Mutating a nanobody against a BlaI/MecI/CopY family regulator

The target was a BlaI/MecI/CopY family transcriptional regulator from Cruoricaptor ignavus, possibly one domain of the full protein. The binder was a 115-residue nanobody, numbered sequentially along its chain, as was the target.

Target sequence: MEKLTPAEEHLMLLFWELGEFYLKDAMAALPEPKLHQNTVSTYLKILTKKGFLHAEKEGRLMRYTTAKPREIYANELLDHLIKNYFGGDFDLIQMSYSQHQRPLAKTENSAVSNFLEELTSGKKSKTKKKKKSKK

Starting nanobody: QVQLVESGGGLVQAGGSLRLSCAASGFTFIPELMAWYRQAPGKEREWVAAIRVDSGNTKYADSVKGRFTISRDNAKNTVYLQMNSLKPEDTAVYYCYVLGDGNYWGQGTQVTVSA

Predicted complex (target, then binder):
């Protein structure tokens, strides 16, 4: 499979939200500090060659549309992870995650952090896995 | 029990056409996305085409765009892949895929395109 570098992945996450766009739309959607336009244009060519975008010429402009859906790429990453790091055994991923579970983010220092904590407070996970299943 | 059954594979000469079908049954959920993948001997399985169930929006790999068409029959819960202008490099086992409350795969159907 064609793999995205971290920078390419960051851009594709944005472009999947746009769906269809021109270079100016991509530039407008970038977070600050923005990449230079020439740099973004280069990434658009790379992503098109990798099969994540389709490009169609419209006069002087290039119209981009997303090709490989985000969900399809996500499934391929999951398959790659299972195959290459867990011996093809999905249960080993689940076991590894449960044994090394950590908070995804720390949000202790804002009103947003308090709000999120209220939404999740009172949730108690049992660590007990118990019975064997039957046939 | 969820079942995905592919059909329509076979042997065809280059330039010819085939239509694959995937009959999906046993779902207690509404699928989000249905797709076709393919795997040639000695190669990784690769995505070919996808259709979103809610919108009907379609997407294609560059290698097949303009030649293949994915479609869905809402009444029969069946997804199709119309393959036109077939090339020897399209030779592969084709798999139906459904994304829903999990990942679901068919058993595959062989497509062989002779030069």
């Amino acid at each position: 499979m064609e793999k995205l570098t971290p920078a390419e992945e960051h851009l594709m996450l944005l472009f999947w939200e746009l769906g269809e766009f021109y270079l100016k739309d991509a530039m407008a959607a970038l977070p600050e500090p923005k990449l230079h336009q020439n740099t973004v244009s280069t990434y658009l060519k790379i992503l098109t060659k990798k099969g994540f975008l389709h490009a169609e010429k419209e006069g002087r402009l290039m119209r981009y549309t997303t090709a490989k859906p985000r969900e399809i790429y996500a499934n391929e990453l999951l398959d790659h992870l299972i195959k290459n790091y867990f011996g093809g055994d999905f249960d080993l991923i689940q076991m590894s995650y449960s044994q090394h579970q950590r908070p995804l983010a720390k949000t202790e220092n804002s009103a947003v952090s308090n709000f999120l904590e209220e939404l999740t407070s009172g949730k108690k996970s049992k660590t007990k896995k118990k019975k064997k299943s039957k046939k | 029990q969820v079942q995905l059954v592919e059909s329509g594979g076979g042997l065809v000469q280059a330039g010819g056409s085939l239509r694959l079908s995937c009959a999906a049954s046993g779902f207690t959920f509404i699928p989000e996305l249905m797709a076709w993948y393919r795997q040639a001997p000695g190669k990784e399985r690769e995505w070919v085409a996808a259709i979103r169930v809610d919108s009907g929006n379609t997407k294609y790999a560059d290698s097949v765009k303009g030649r293949f068409t994915i479609s869905r029959d809402n009444a029969k819960n069946t997804v199709y892949l119309q393959m036109n202008s077939l090339k020897p490099e399209d030779t592969a086992v084709y798999y139906c895929y459904v994304l829903g409350d999990g990942n679901y795969w068919g058993q595959g159907t062989q497509v062989t395109v002779s030069a």

The site on the target ran from a strand (Thr65, Thr66) through a loop (Ala67, Lys68, Pro69) into a helix (Glu71, Ile72, Asn75, Glu76, Asp79), with His54 and Met1 nearby. Every structure and every effect on binding here was computed, not measured.

Trial 1 applied E32T/R52Q/D54A to the starting design, the initial running best. In the binder, CDR1 Glu32 lay near the like-charged target Glu71, CDR2 Arg52 formed a salt bridge with Glu71, and Asp54 had no lasting contact. When introduced, these mutations were predicted to impair binding. No reliable pose emerged; losing the bridge may have outweighed any relief of repulsion.

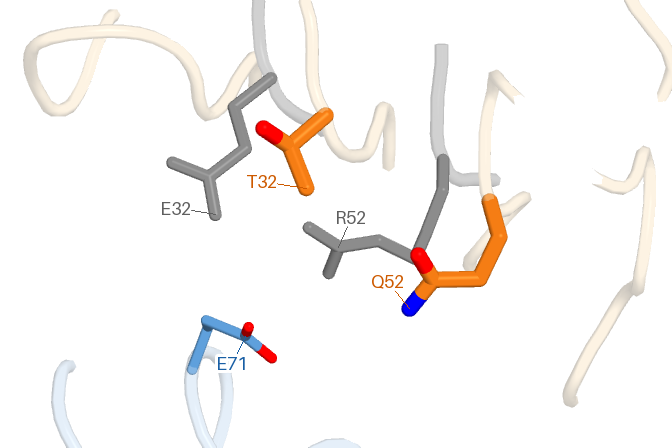
R52Q and E32T near Glu71, with old side chains gray, new ones orange and target residues blue. Here and below, any dashes link polar atoms that lie close in one sampled model; the discussion ignores those that don't recur across predictions.

Trial 2 made L33S/Y97W/L99N. CDR1 Leu33 had rested on target Ile72, CDR3 Tyr97 on Ile72 and Asn75, and CDR3 Leu99 on Glu71. The mutations weakened predicted binding. The binder could not be placed confidently, perhaps because all these packing residues changed at once.

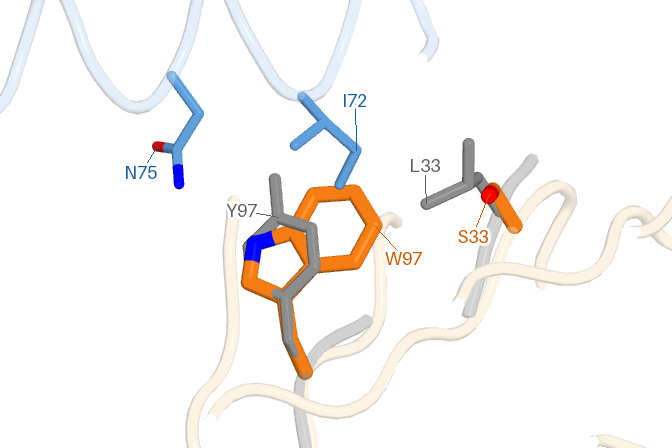
Y97W and L33S near target Ile72 and Asn75, overlaid on the earlier pose.

Trial 3, R52S/L99Y/N103H, replaced the Arg52 bridge and Leu99 packing at target Glu71, along with CDR3 Asn103, which grazed Asn75 and Leu78. This rendered the binder less potent in the prediction. Its pose was uncertain, though serine clearly could not supply arginine's reach or charge.

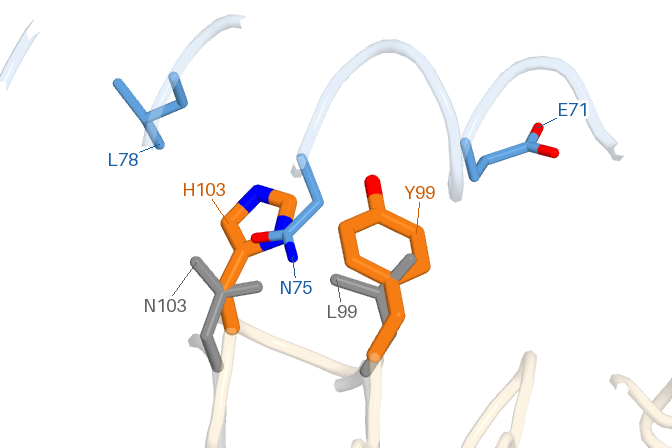
N103H and L99Y with target Glu71, Asn75 and Leu78.

Trial 4 was F29Y/E32T/L33I/V53T. Glu32 had sat near target Glu71 and Leu33 on Ile72, while Phe29 and Val53 made no stable contact. This sequence was predicted to bind more loosely. It gave no dependable pose, so contacts could not explain why.

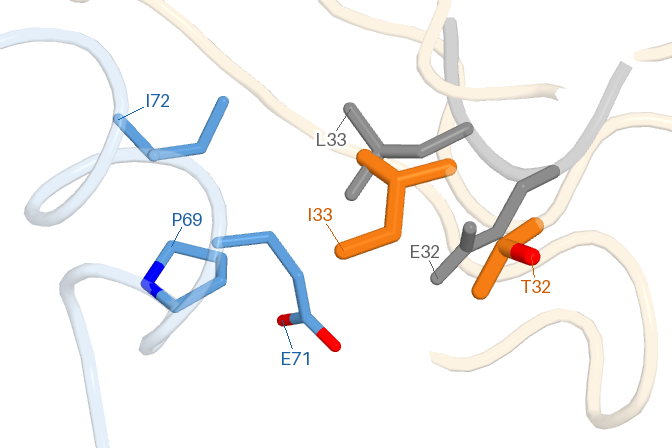
L33I and E32T with target Pro69, Glu71 and Ile72.

Trial 5 combined E32R/L33M/A50I/K59R. Besides the same CDR1 pair, it changed CDR2 Ala50, which brushed target Pro69, and Lys59, which hydrogen-bonded to the Thr66 backbone and lay against Ala67 and Pro69. The computed consequence was weakened binding. The placement was unresolved; isoleucine may have been too bulky at position 50.

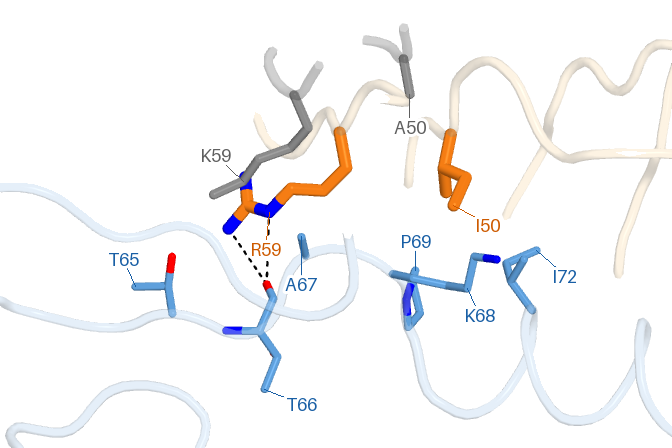
K59R and A50I beside target Thr65 through Pro69 and Ile72.

Trial 6, Y97D/L99W/N103T, changed the CDR3 residues facing target Glu71, Ile72, Asn75 and Leu78. The variant's predicted affinity was lower than that of the running best. No trustworthy pose resulted, but aspartate plausibly suited this acidic helix poorly.

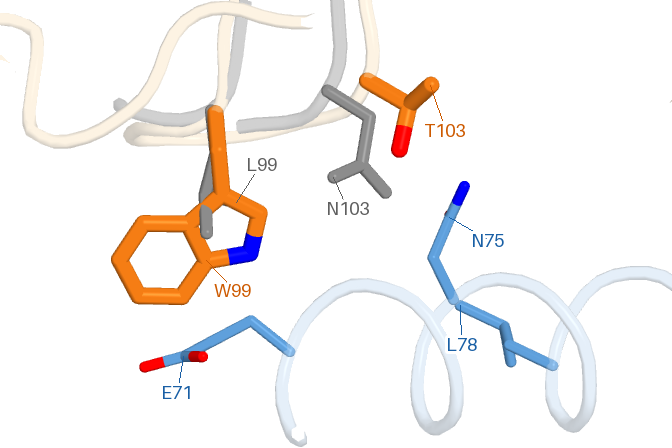
L99W and N103T near target Glu71, Asn75 and Leu78, overlaid on the earlier pose.

Trial 7 made K59S/Y97R/D101N. Lys59 had touched target Thr66, Ala67 and Pro69, Tyr97 had touched Ile72 and Asn75, and Asp101 had no regular partner. Introducing these greatly improved predicted binding, and the variant became the running best. Arg97 formed a salt bridge with target Asp79, Ser59 kept the Pro69 contact, and Asn101 skimmed Ser121. Binder Ala50 now met Ile72, Leu99 exchanged Glu71 for Asn75, and Glu32 no longer lay close to Glu71. A better charge match probably helped, although no mutation was isolated.

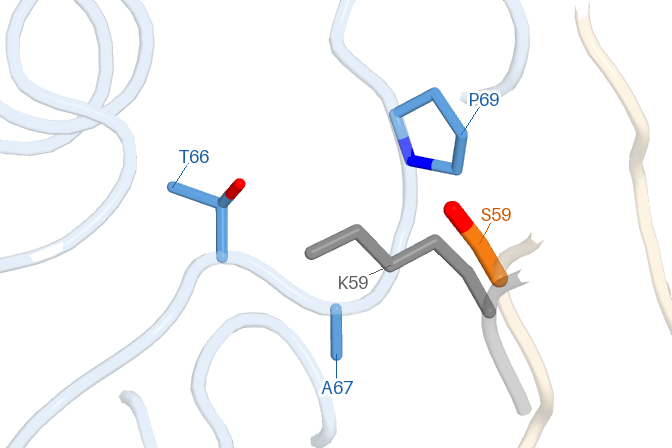
K59S with target Thr66, Ala67 and Pro69.

Trial 8 applied R52K/S59I/R97H to that design, in which Arg52 paired with target Glu71, Ser59 touched Pro69, and Arg97 paired with Asp79. The mutations sharply weakened predicted binding. No firm pose remained. Histidine, shorter and mostly neutral, was probably a poor partner for Asp79.

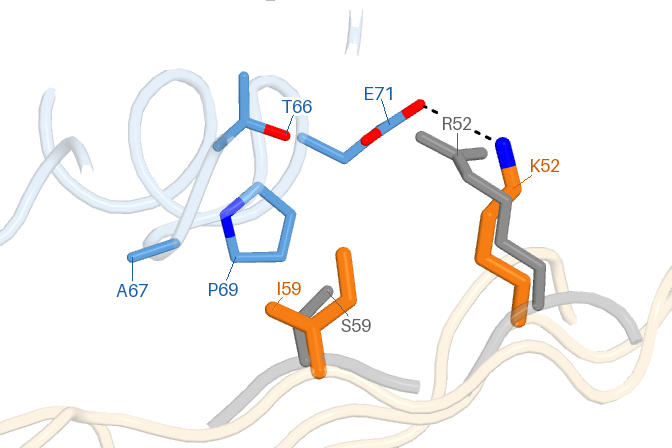
S59I and R52K with target Thr66, Ala67, Pro69 and Glu71.

Trial 9 was A35W/S59M/L99Y. CDR1 Ala35 had lightly touched target Ile72, Ser59 lay on Pro69, and Leu99 on Ile72 and Asn75. The changes rendered the binder far less potent in the model. The pose was indeterminate, possibly because large rings at 35 and 99 crowded the helix.

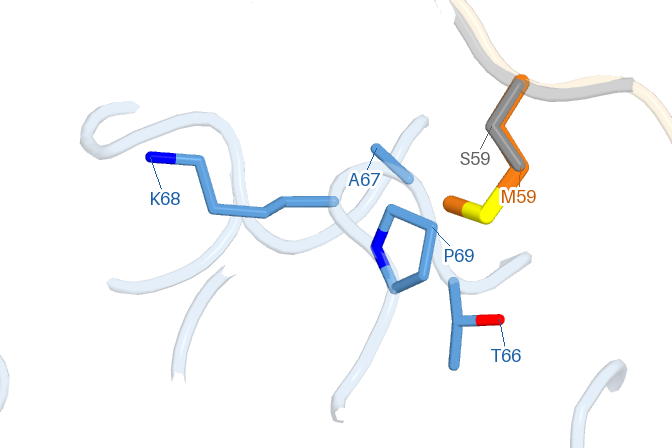
S59M beside target Thr66 through Pro69, overlaid on the earlier pose.

Trial 10, L33F/R52S/R97K, replaced Leu33 on target Ile72 and the arginines bridging to Glu71 and Asp79. The sequence was predicted to bind much more loosely, with no convincing pose. Lysine kept the charge at 97 but lacked arginine's broad hydrogen-bonding head; the accompanying mutations could equally have been responsible.

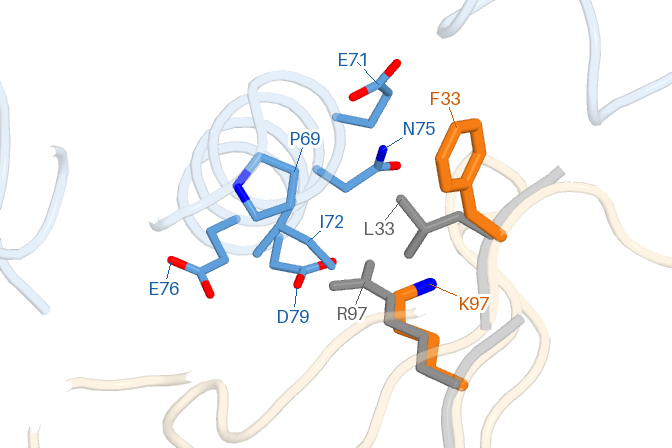
L33F and R97K near target Pro69, Glu71, Ile72 and Asp79, overlaid on the earlier pose.

Trial 11 made E32T/L33Y/D54A. Leu33 had rested on target Ile72, while Glu32 and Asp54 had no persistent contacts. The predicted consequence was strengthened binding, and this became the running best. Thr32 hydrogen-bonded to target Glu71, Tyr33 spread across Pro69, Glu71 and Ile72, and Ala54 stayed free. The Arg52 bridge disappeared, so it was apparently dispensable here. Broader packing and less negative charge may have compensated. E32T and D54A had also featured in trial 1, a reminder that a group's outcome need not describe each member.

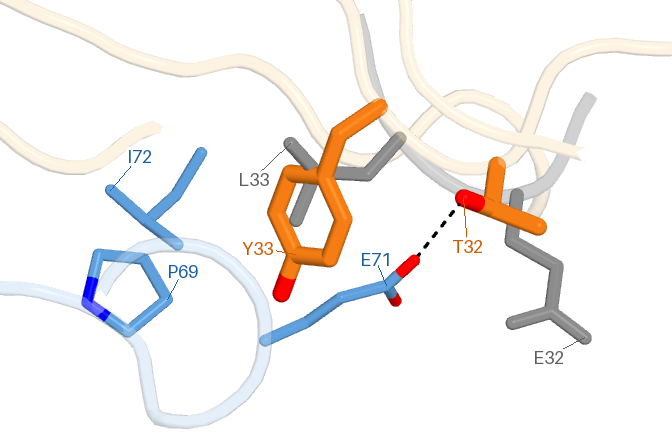
L33Y and E32T with target Pro69, Glu71 and Ile72.

Trial 12 added S55D/S59W/G100A/N103S. Ser59 had touched target Pro69 and Asn103 had hydrogen-bonded to Asn75; Ser55 and Gly100 had no steady partners. Predicted affinity was higher, making this the running best. Trp59 covered Ala67 as well as Pro69, while Ser103 only grazed Asn75 and Tyr33 lost Ile72. Asp55 and Ala100 remained unengaged. A broad ring against the nonpolar loop residues was a plausible, though unisolated, source of the gain.

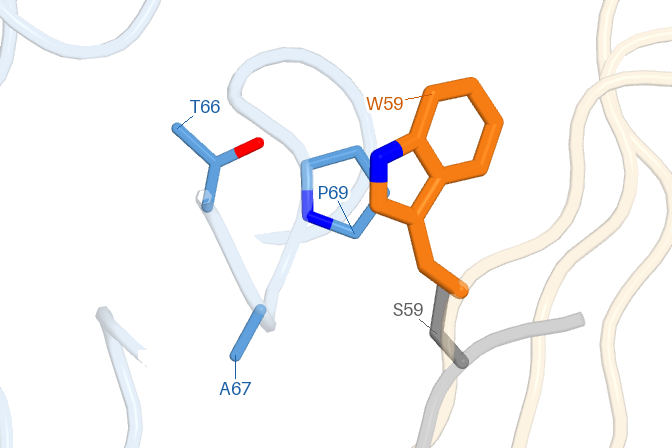
S59W with target Thr66, Ala67 and Pro69.

Trial 13 tested F29S/I30T/R97Y. Of the old residues, only Arg97 consistently engaged the target, at Asp79. Once introduced, the mutations impaired predicted binding. Tyr97 settled on Ile72, the pose shifted, and the new CDR1 residues made no lasting contact. Packing apparently did not make up for the lost salt bridge.

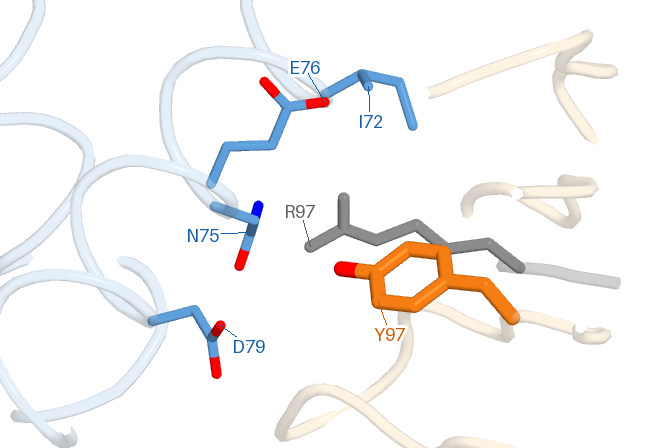
R97Y with target Ile72, Asn75, Glu76 and Asp79.

Trial 14 was T28N/Y33D/N101Q. Tyr33 had lain against target Pro69 and Glu71, whereas Thr28 and Asn101 were unengaged. The mutations greatly weakened predicted binding. Asp33 scarcely reached Glu71 and Trp59 lost Ala67, although Leu99 gained Ile72 and Ser103 hydrogen-bonded to Asp79. Placing a carboxylate near Glu71 was the likeliest cost.

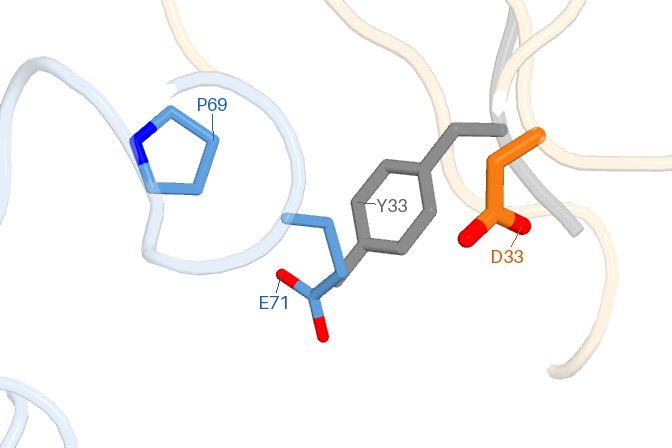
Y33D with target Pro69 and Glu71.

Trial 15, F29Y/Y33T/N101A, again replaced Tyr33 on target Pro69 and Glu71, plus two residues without stable contacts. It left the binder about equally potent in the prediction, and was not kept. Thr33 packed against and hydrogen-bonded to Glu71, and the Arg52 bridge returned. These polar contacts seemingly stood in for the ring.

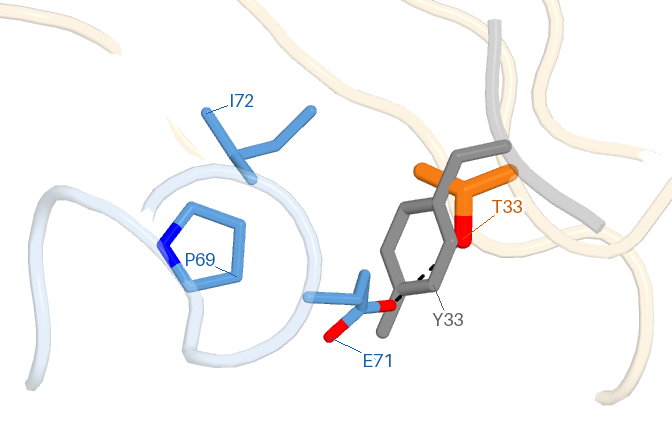
Y33T with target Pro69, Glu71 and Ile72.

Trial 16 made W59Y/N101K/G102F. Trp59 had covered target Ala67 and Pro69; Asn101 and Gly102 had no regular contacts. The sequence bound with roughly unchanged predicted tightness, so the running best stood. Tyr59 rested on Thr66 and Pro69, Tyr33 regained Ile72, and positions 101 and 102 stayed free. Either ring appeared to suit the loop.

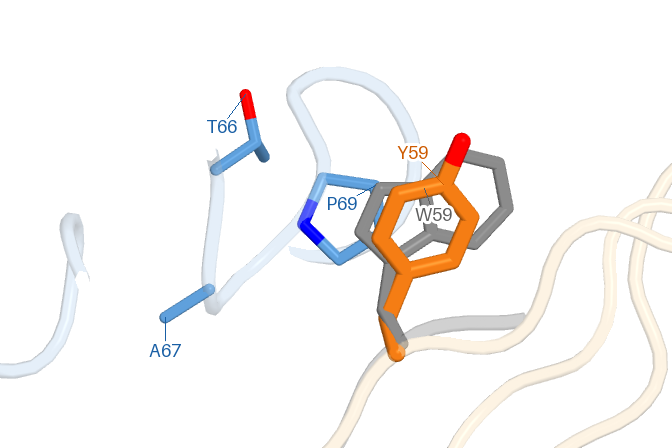
W59Y with target Thr66, Ala67 and Pro69.

Trial 17 was R97G/L99A/S103Q. Arg97 had bridged to target Asp79, Leu99 had packed against Asn75, and Ser103 had brushed it. The computed consequence was greatly weakened binding. The pose moved: Gly97 lost contact, Ala99 made a backbone hydrogen bond to Asn75, Gln103 reached Ile82 and Phe90, and Asn101 also met Phe90. These contacts apparently could not replace the lost CDR3 side chains.

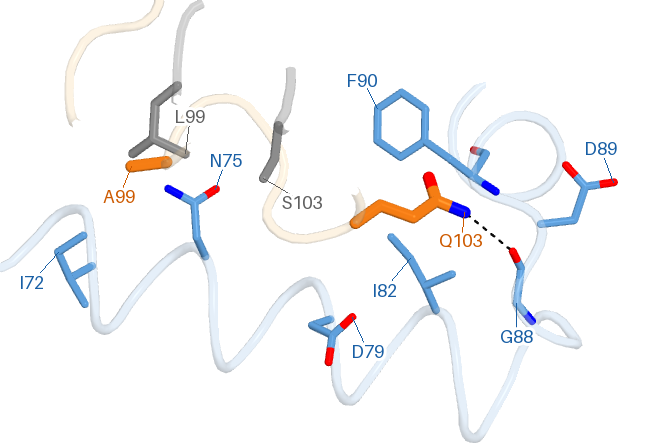
L99A and S103Q with target Asn75, Asp79, Ile82 and Phe90.

Trial 18 combined I30F/A50T/R97Y/L99E. Ile30 had been unengaged, while Ala50 touched target Ile72, Arg97 paired with Asp79, and Leu99 lay on Asn75. Predicted affinity was far lower than that of the running best. No credible pose emerged; removing a positive charge and adding a negative one probably disfavored the acidic helix.

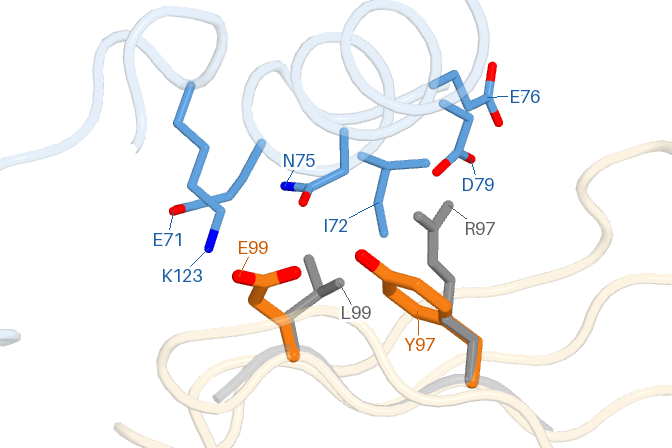
L99E and R97Y near target Glu71, Asn75, Glu76 and Asp79, overlaid on the earlier pose.

The best design overall came from trial 12 and carried E32T/L33Y/D54A/S55D/K59W/Y97R/G100A/D101N/N103S relative to the start. It was predicted to bind far better than the starting design, with a confidently modelled interface.

Final nanobody: QVQLVESGGGLVQAGGSLRLSCAASGFTFIPTYMAWYRQAPGKEREWVAAIRVADGNTWYADSVKGRFTISRDNAKNTVYLQMNSLKPEDTAVYYCRVLANGSYWGQGTQVTVSA

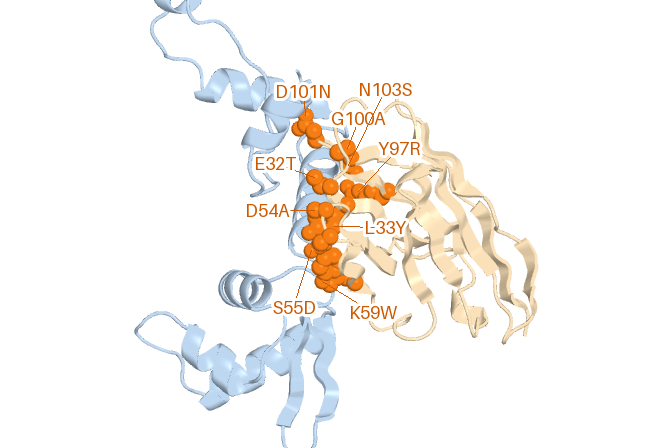
The final complex, with the target pale blue, the binder pale orange and side chains differing from the start as orange spheres.

The predictions favored a binder that matched the target's acidic helix and covered its neighboring loop. Binder Arg97 opposite target Asp79 was the most consistent feature: once it was present, every variant replacing it fared worse, though always alongside other mutations. Position 59 suited tryptophan or tyrosine against Pro69. Position 33 suited tyrosine over Pro69 and Glu71, or threonine hydrogen-bonding to Glu71, and neutral threonine was retained at 32. Small Ala50 against Ile72 and Leu99 against Asn75 were best left in place.

The unchanged framework carried the rest of the modelled interface. Binder Trp47 lay across target Ala67, Lys68, Pro69 and Ile72, Tyr37 hydrogen-bonded to Glu76, Glu44 to the Met1 backbone, and Tyr60, Asp62 and Lys65 gathered around His54. Position 101 tolerated varied side chains. The predictions argued against acidic residues at 33, 97 or 99, which faced the helix, and, more tentatively, against added bulk at 35, 50 or 99.